Student: The target is profilin from Pseudomonas, possibly just one domain of it. Where does the starting design, an 82-residue minibinder, sit on it?

Target: MTIHIKKLSDLTVTSRKNTAINFHADTFTQLLLSNGIKERNMETWQDYVERLTSSGKVTQAAIVGLDGTIWAQSPELNISSDEISQILAGFKDDSILLATGIHINGVEYMHRRSYENQIQFKYQETGVHIAKTTTCIIIGTYIAGMEPIDTQAAISRAQELLLKAGY

Starting design: SIEELEREEREEIRRLIRDWQAGFRKAQRQIRRALAKYPNGGGHKEAKREIMEEARRAFRRLLREAIEIIREEYREKIRRAQ

Tutor: Its two helices cover a hydrophobic surface including target I21, F23, F28, L32 and L33, while the connecting loop meets target M42 through W45 and Y167. All structures and outcomes here are computed predictions, untested by experiment.

Student: Is predicted binding gained or reduced with W20F, in the binder's first helix?

Tutor: Neither; it's about unchanged, so the starting design stays. Phenylalanine still lies against target I21, N22 and F23, but loses tryptophan's contact with T12 and hydrogen bond to the I21 backbone. The smaller ring apparently suffices.

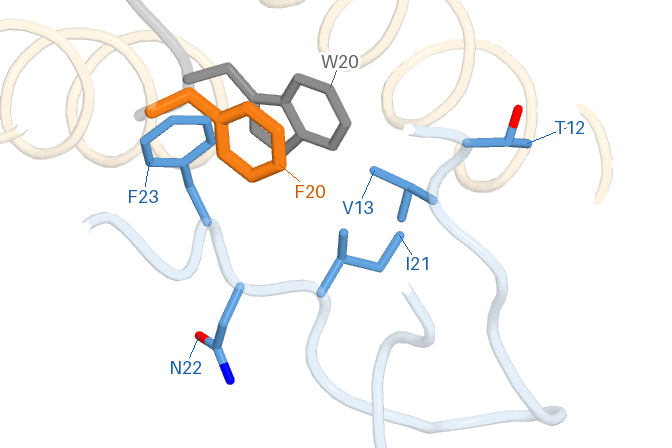
W20F beside target T12, I21, N22 and F23, with the old side chain gray, the new one orange and target residues blue. Throughout, dashed lines are the polar contacts of just the one model drawn; some don't hold up in repeat predictions, and the text doesn't count them.

Student: Is the H44Q candidate, mutated in the second helix, predicted to bind more tightly or loosely than the start?

Tutor: More tightly, making it the best design so far. Both residues touch target M42 and hydrogen-bond to the E43 backbone. Flexible glutamine may form that bond more comfortably, though the contacts don't explain the gain.

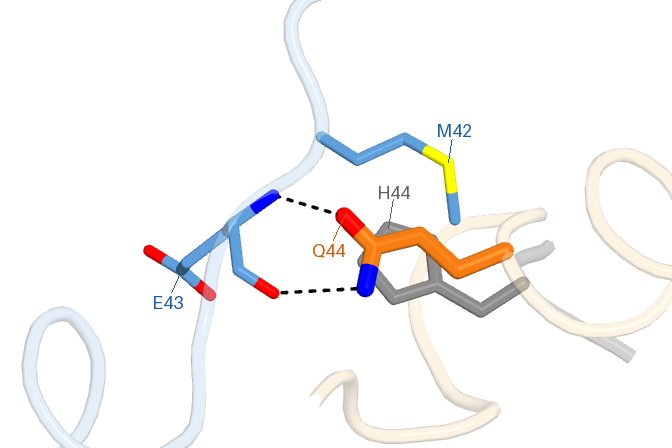
H44Q beside target M42 and E43.

Student: Does Q44Y outperform that design in predicted binding?

Tutor: No, it underperforms, and glutamine stays. Tyrosine keeps the same partners, but the nearby loop shifts, gaining contacts with target A165 and Y167, and binder K37 loses its backbone hydrogen bond with target W45. The bulky ring may force that rearrangement.

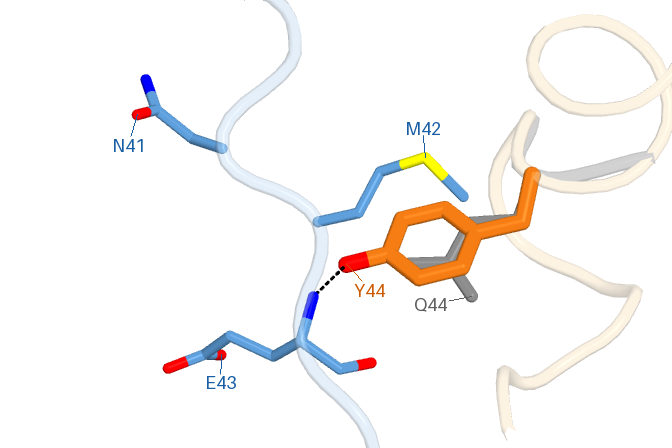
Q44Y near target N41, M42 and E43, with the old binder overlaid on the new pose.

Student: Does K48M, in the second helix, raise, lower or preserve predicted binding?

Tutor: It lowers it, so lysine stays. Lysine only grazes target M42, and methionine finds no lasting partner. Binder N40 also stops resting against target Y167, suggesting an indirect effect on the loop.

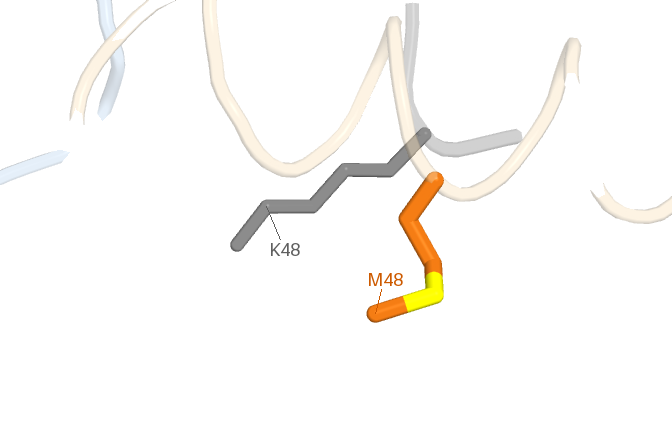
K48M, with the old binder overlaid on the new pose.

Student: How should W20F with I31M, both in the first helix, rank against the best design so far?

Tutor: Above it in predicted binding, and both are carried forward. Phenylalanine again gives up the hydrogen bond to target I21, while methionine touches target T29, L32 and L33 as isoleucine does. Since W20F alone is neutral in the starting design, methionine's flexibility may improve the fit, but I31M is never tried alone.

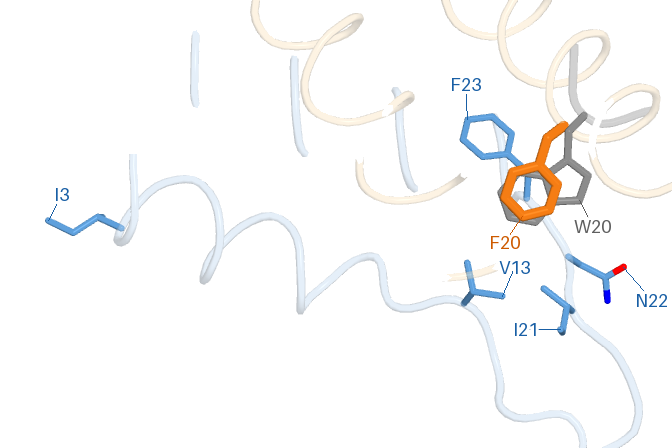
W20F among target I3, I21, N22 and F23.

Student: Is modelled binding gained or reduced with A58L and A66K in the second helix?

Tutor: Neither, and the pair is dropped. Leucine keeps alanine's contact with target F28 but loses L8. Lysine rests on target I21, which alanine only brushes, while binder I69 loses its contact there. These exchanges may cancel out.

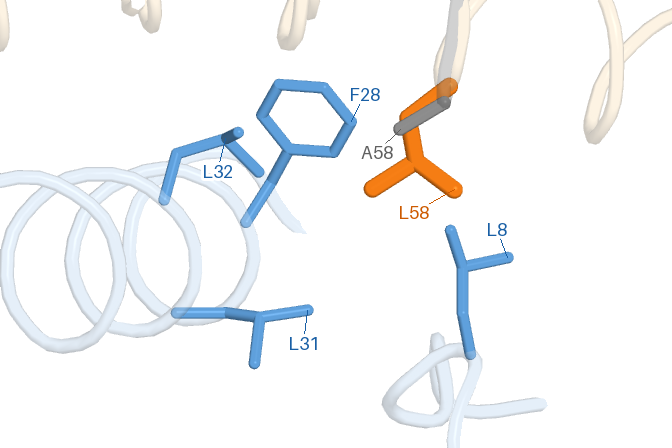
A58L near target L8, F28, L31 and L32.

Student: Relative to the best design so far, is Q44H with K48Q a tighter or looser binder in the predictions?

Tutor: Far looser, so neither is kept. Histidine scarcely reaches target E43, losing glutamine's hydrogen bond and its contact with target M42. Position 48 also loses its faint touch on M42. Undoing the earlier improvement probably hurts, but either mutation could contribute.

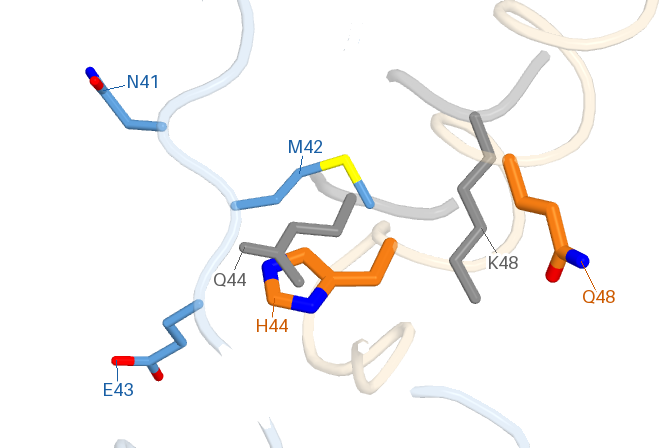
Q44H and K48Q near target N41, M42 and E43.

Student: Is A34E with A36I, late in the first helix, expected to outperform the best design so far?

Tutor: Yes, it outperforms in predicted binding, and both are kept. Glutamate lies against target L33, which alanine hardly reaches, probably using the nonpolar stem of its side chain. Position 36 goes from grazing target W45 to hydrogen-bonding with it through the binder's backbone, so isoleucine's role may be indirect. Neither mutation can take sole credit.

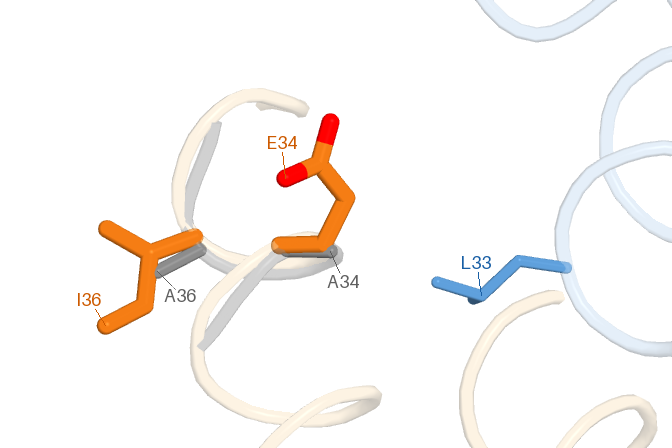
A34E and A36I with target L33.

Student: Does A27N, in the first helix, raise, lower or preserve computed binding?

Tutor: It lowers it sharply, so alanine stays. Alanine sits against target A25, with a backbone hydrogen bond to T29. Asparagine also bonds to target T29 but leans on F28 instead, and binder F20, F24 and A55 each lose a contact. A larger, polar group seems to crowd this snug spot.

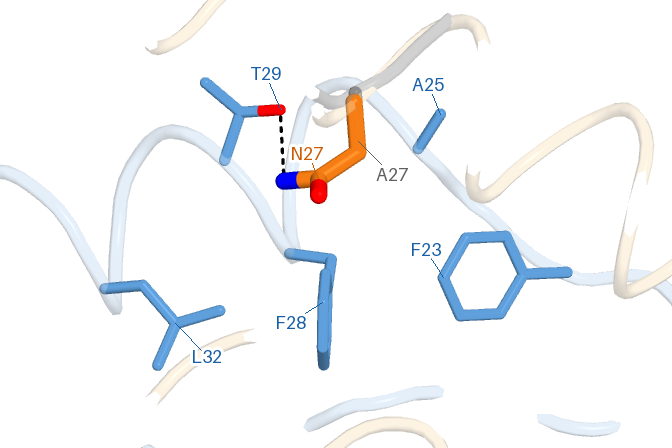
A27N among target F23, A25, F28, T29 and L32.

Student: Where does A55S, in the second helix, rank against the best design so far?

Tutor: Level with it in predicted binding, and it isn't adopted. Serine touches target F28 and L32 just as alanine does, so its hydroxyl seems to fit without adding anything.

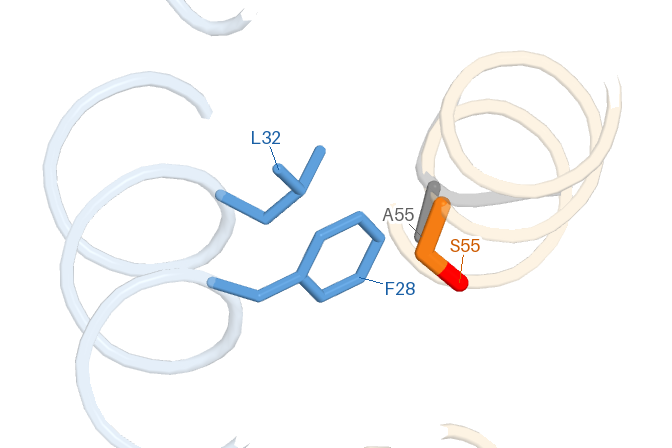
A55S against target F28 and L32.

Student: Is predicted binding gained or reduced when A55S comes with R61K, on the same helix?

Tutor: Neither, so nothing is carried forward. Serine again keeps alanine's contacts. Lysine loses arginine's hydrogen bond to the target S9 backbone and finds no stable replacement, suggesting that bond is dispensable.

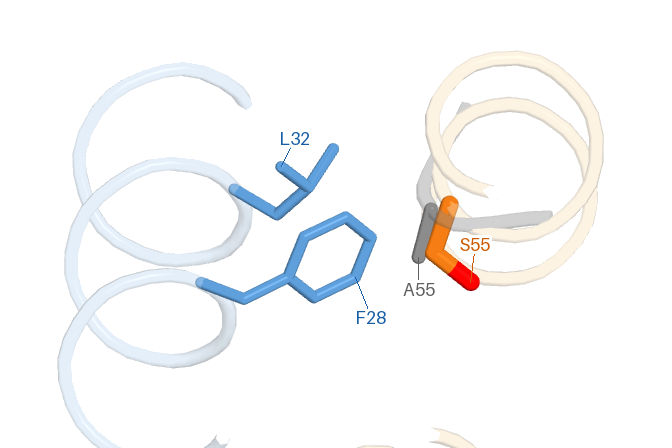
A55S beside target F28 and L32.

Student: With L16Y in the first helix and F59L in the second, is the candidate predicted to bind more tightly or loosely?

Tutor: Much more loosely, and both are discarded. Tyrosine loses leucine's hold on target I21, and position 59 moves from target F23 to F28. Binder F20 and F24 also lose contacts along target I21 to F23. That hydrophobic cluster appears to unravel, though the blame can't be divided.

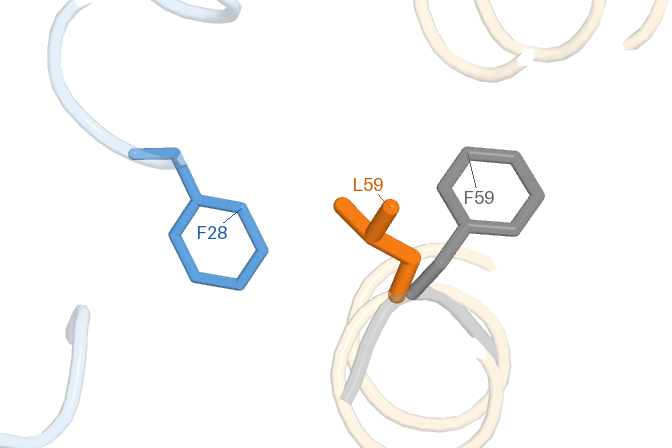
F59L near target F28, with the old binder overlaid on the new pose.

Student: Does A66S outperform the best design so far in modelled binding?

Tutor: No, they perform alike, and alanine stays. Serine turns a glancing touch on target I21 into a steady contact, as lysine does, again without evident benefit.

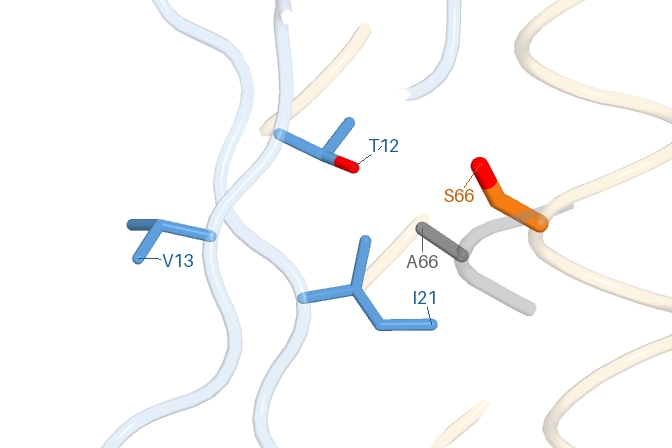
A66S near target T12, V13 and I21.

Student: Do L35F in the first helix and E54M in the second raise, lower or preserve predicted binding?

Tutor: They preserve it and aren't kept. Phenylalanine touches target L33 as leucine does. Methionine gives up glutamate's salt bridge with target R40, but escapes the like charge of E39 and reaches target M1, I3 and L32. Those gains may offset the lost bridge.

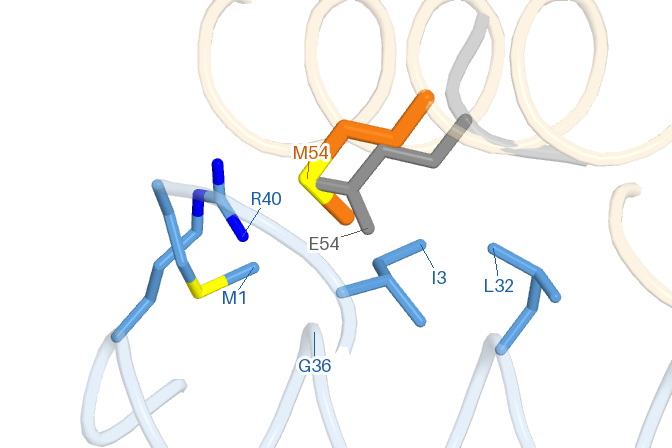
E54M among target M1, I3, L32, G36 and R40.

Student: How should L62F, in the second helix, rank against the best design so far?

Tutor: Level with it in computed binding, so leucine stays. The ring trades leucine's contact with target F23 for K7 and L11, apparently an even exchange.

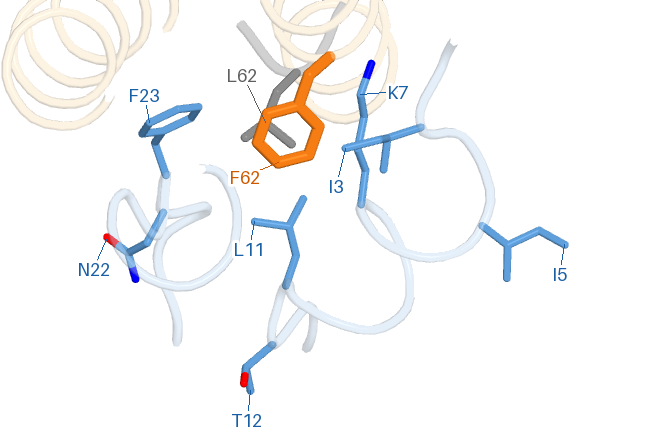
L62F near target K7, L11 and F23.

Student: Is predicted binding gained or reduced with K48M, now made on the current design?

Tutor: Greatly reduced, and lysine stays. Lysine only skims target M42 and Y167, whereas methionine settles onto M42. However, binder I36 loses its hydrogen bond to target W45, and binder N40 again stops resting on target Y167. Lysine may help position the loop.

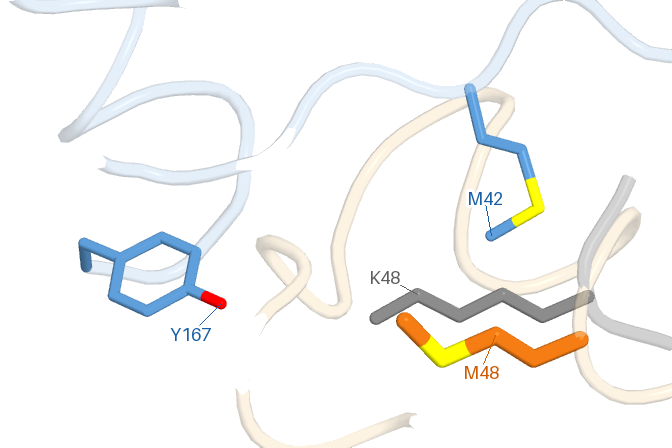
K48M beside target M42 and Y167.

Student: Is the candidate with I36R and A58L expected to bind more tightly or loosely than the best design so far?

Tutor: Neither; predicted affinity roughly matches, so it isn't adopted. Arginine keeps the hydrogen bond to target W45, consistent with a bond made by the binder's backbone. Leucine retains target F28 and adds L11, with no net benefit from the pair.

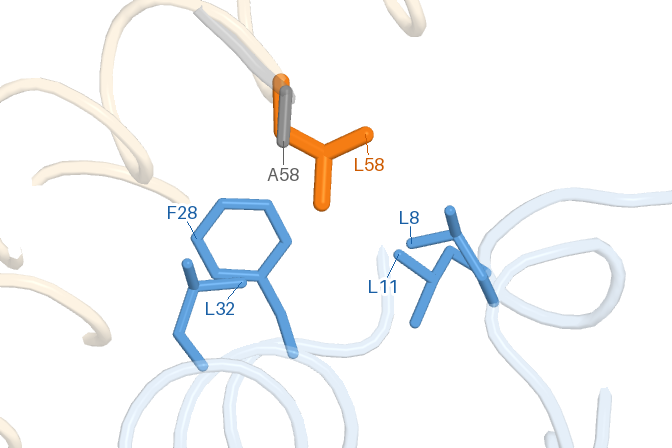
A58L among target L8, L11, F28 and L32.

Student: Which design is best overall?

Tutor: The one carrying W20F, I31M, A34E, A36I and H44Q, which is predicted to bind far better than the start.

Final design: SIEELEREEREEIRRLIRDFQAGFRKAQRQMRRELIKYPNGGGQKEAKREIMEEARRAFRRLLREAIEIIREEYREKIRRAQ

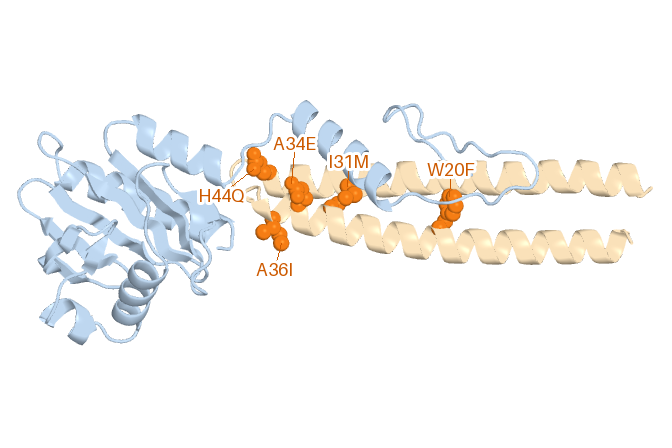
The final complex, with the target pale blue, the binder pale orange and side chains that differ from the start as orange spheres.

Student: What does this target want from a binder?

Tutor: The predictions favor a hydrophobic cluster of binder L16, F20, F24 and F59 over target I21 to F23 and F28. Small residues suit the close approaches: alanine at binder position 27, and alanine or serine at 55. Around target L33, they favor binder M31, E34 and a hydrophobic residue at 35, though the first two succeed only as members of pairs.

Near the loop, they favor backbone hydrogen bonds from binder positions 36 and 37 to target W45, glutamine at 44 for the target E43 backbone, and lysine at 48 despite its slight direct contact. The changes tried at binder positions 54, 58, 61, 62 and 66 make little difference. The predictions argue against asparagine at 27, tyrosine at 44, replacing K48, and combining L16Y with F59L, all of which cost contacts beyond the mutated positions.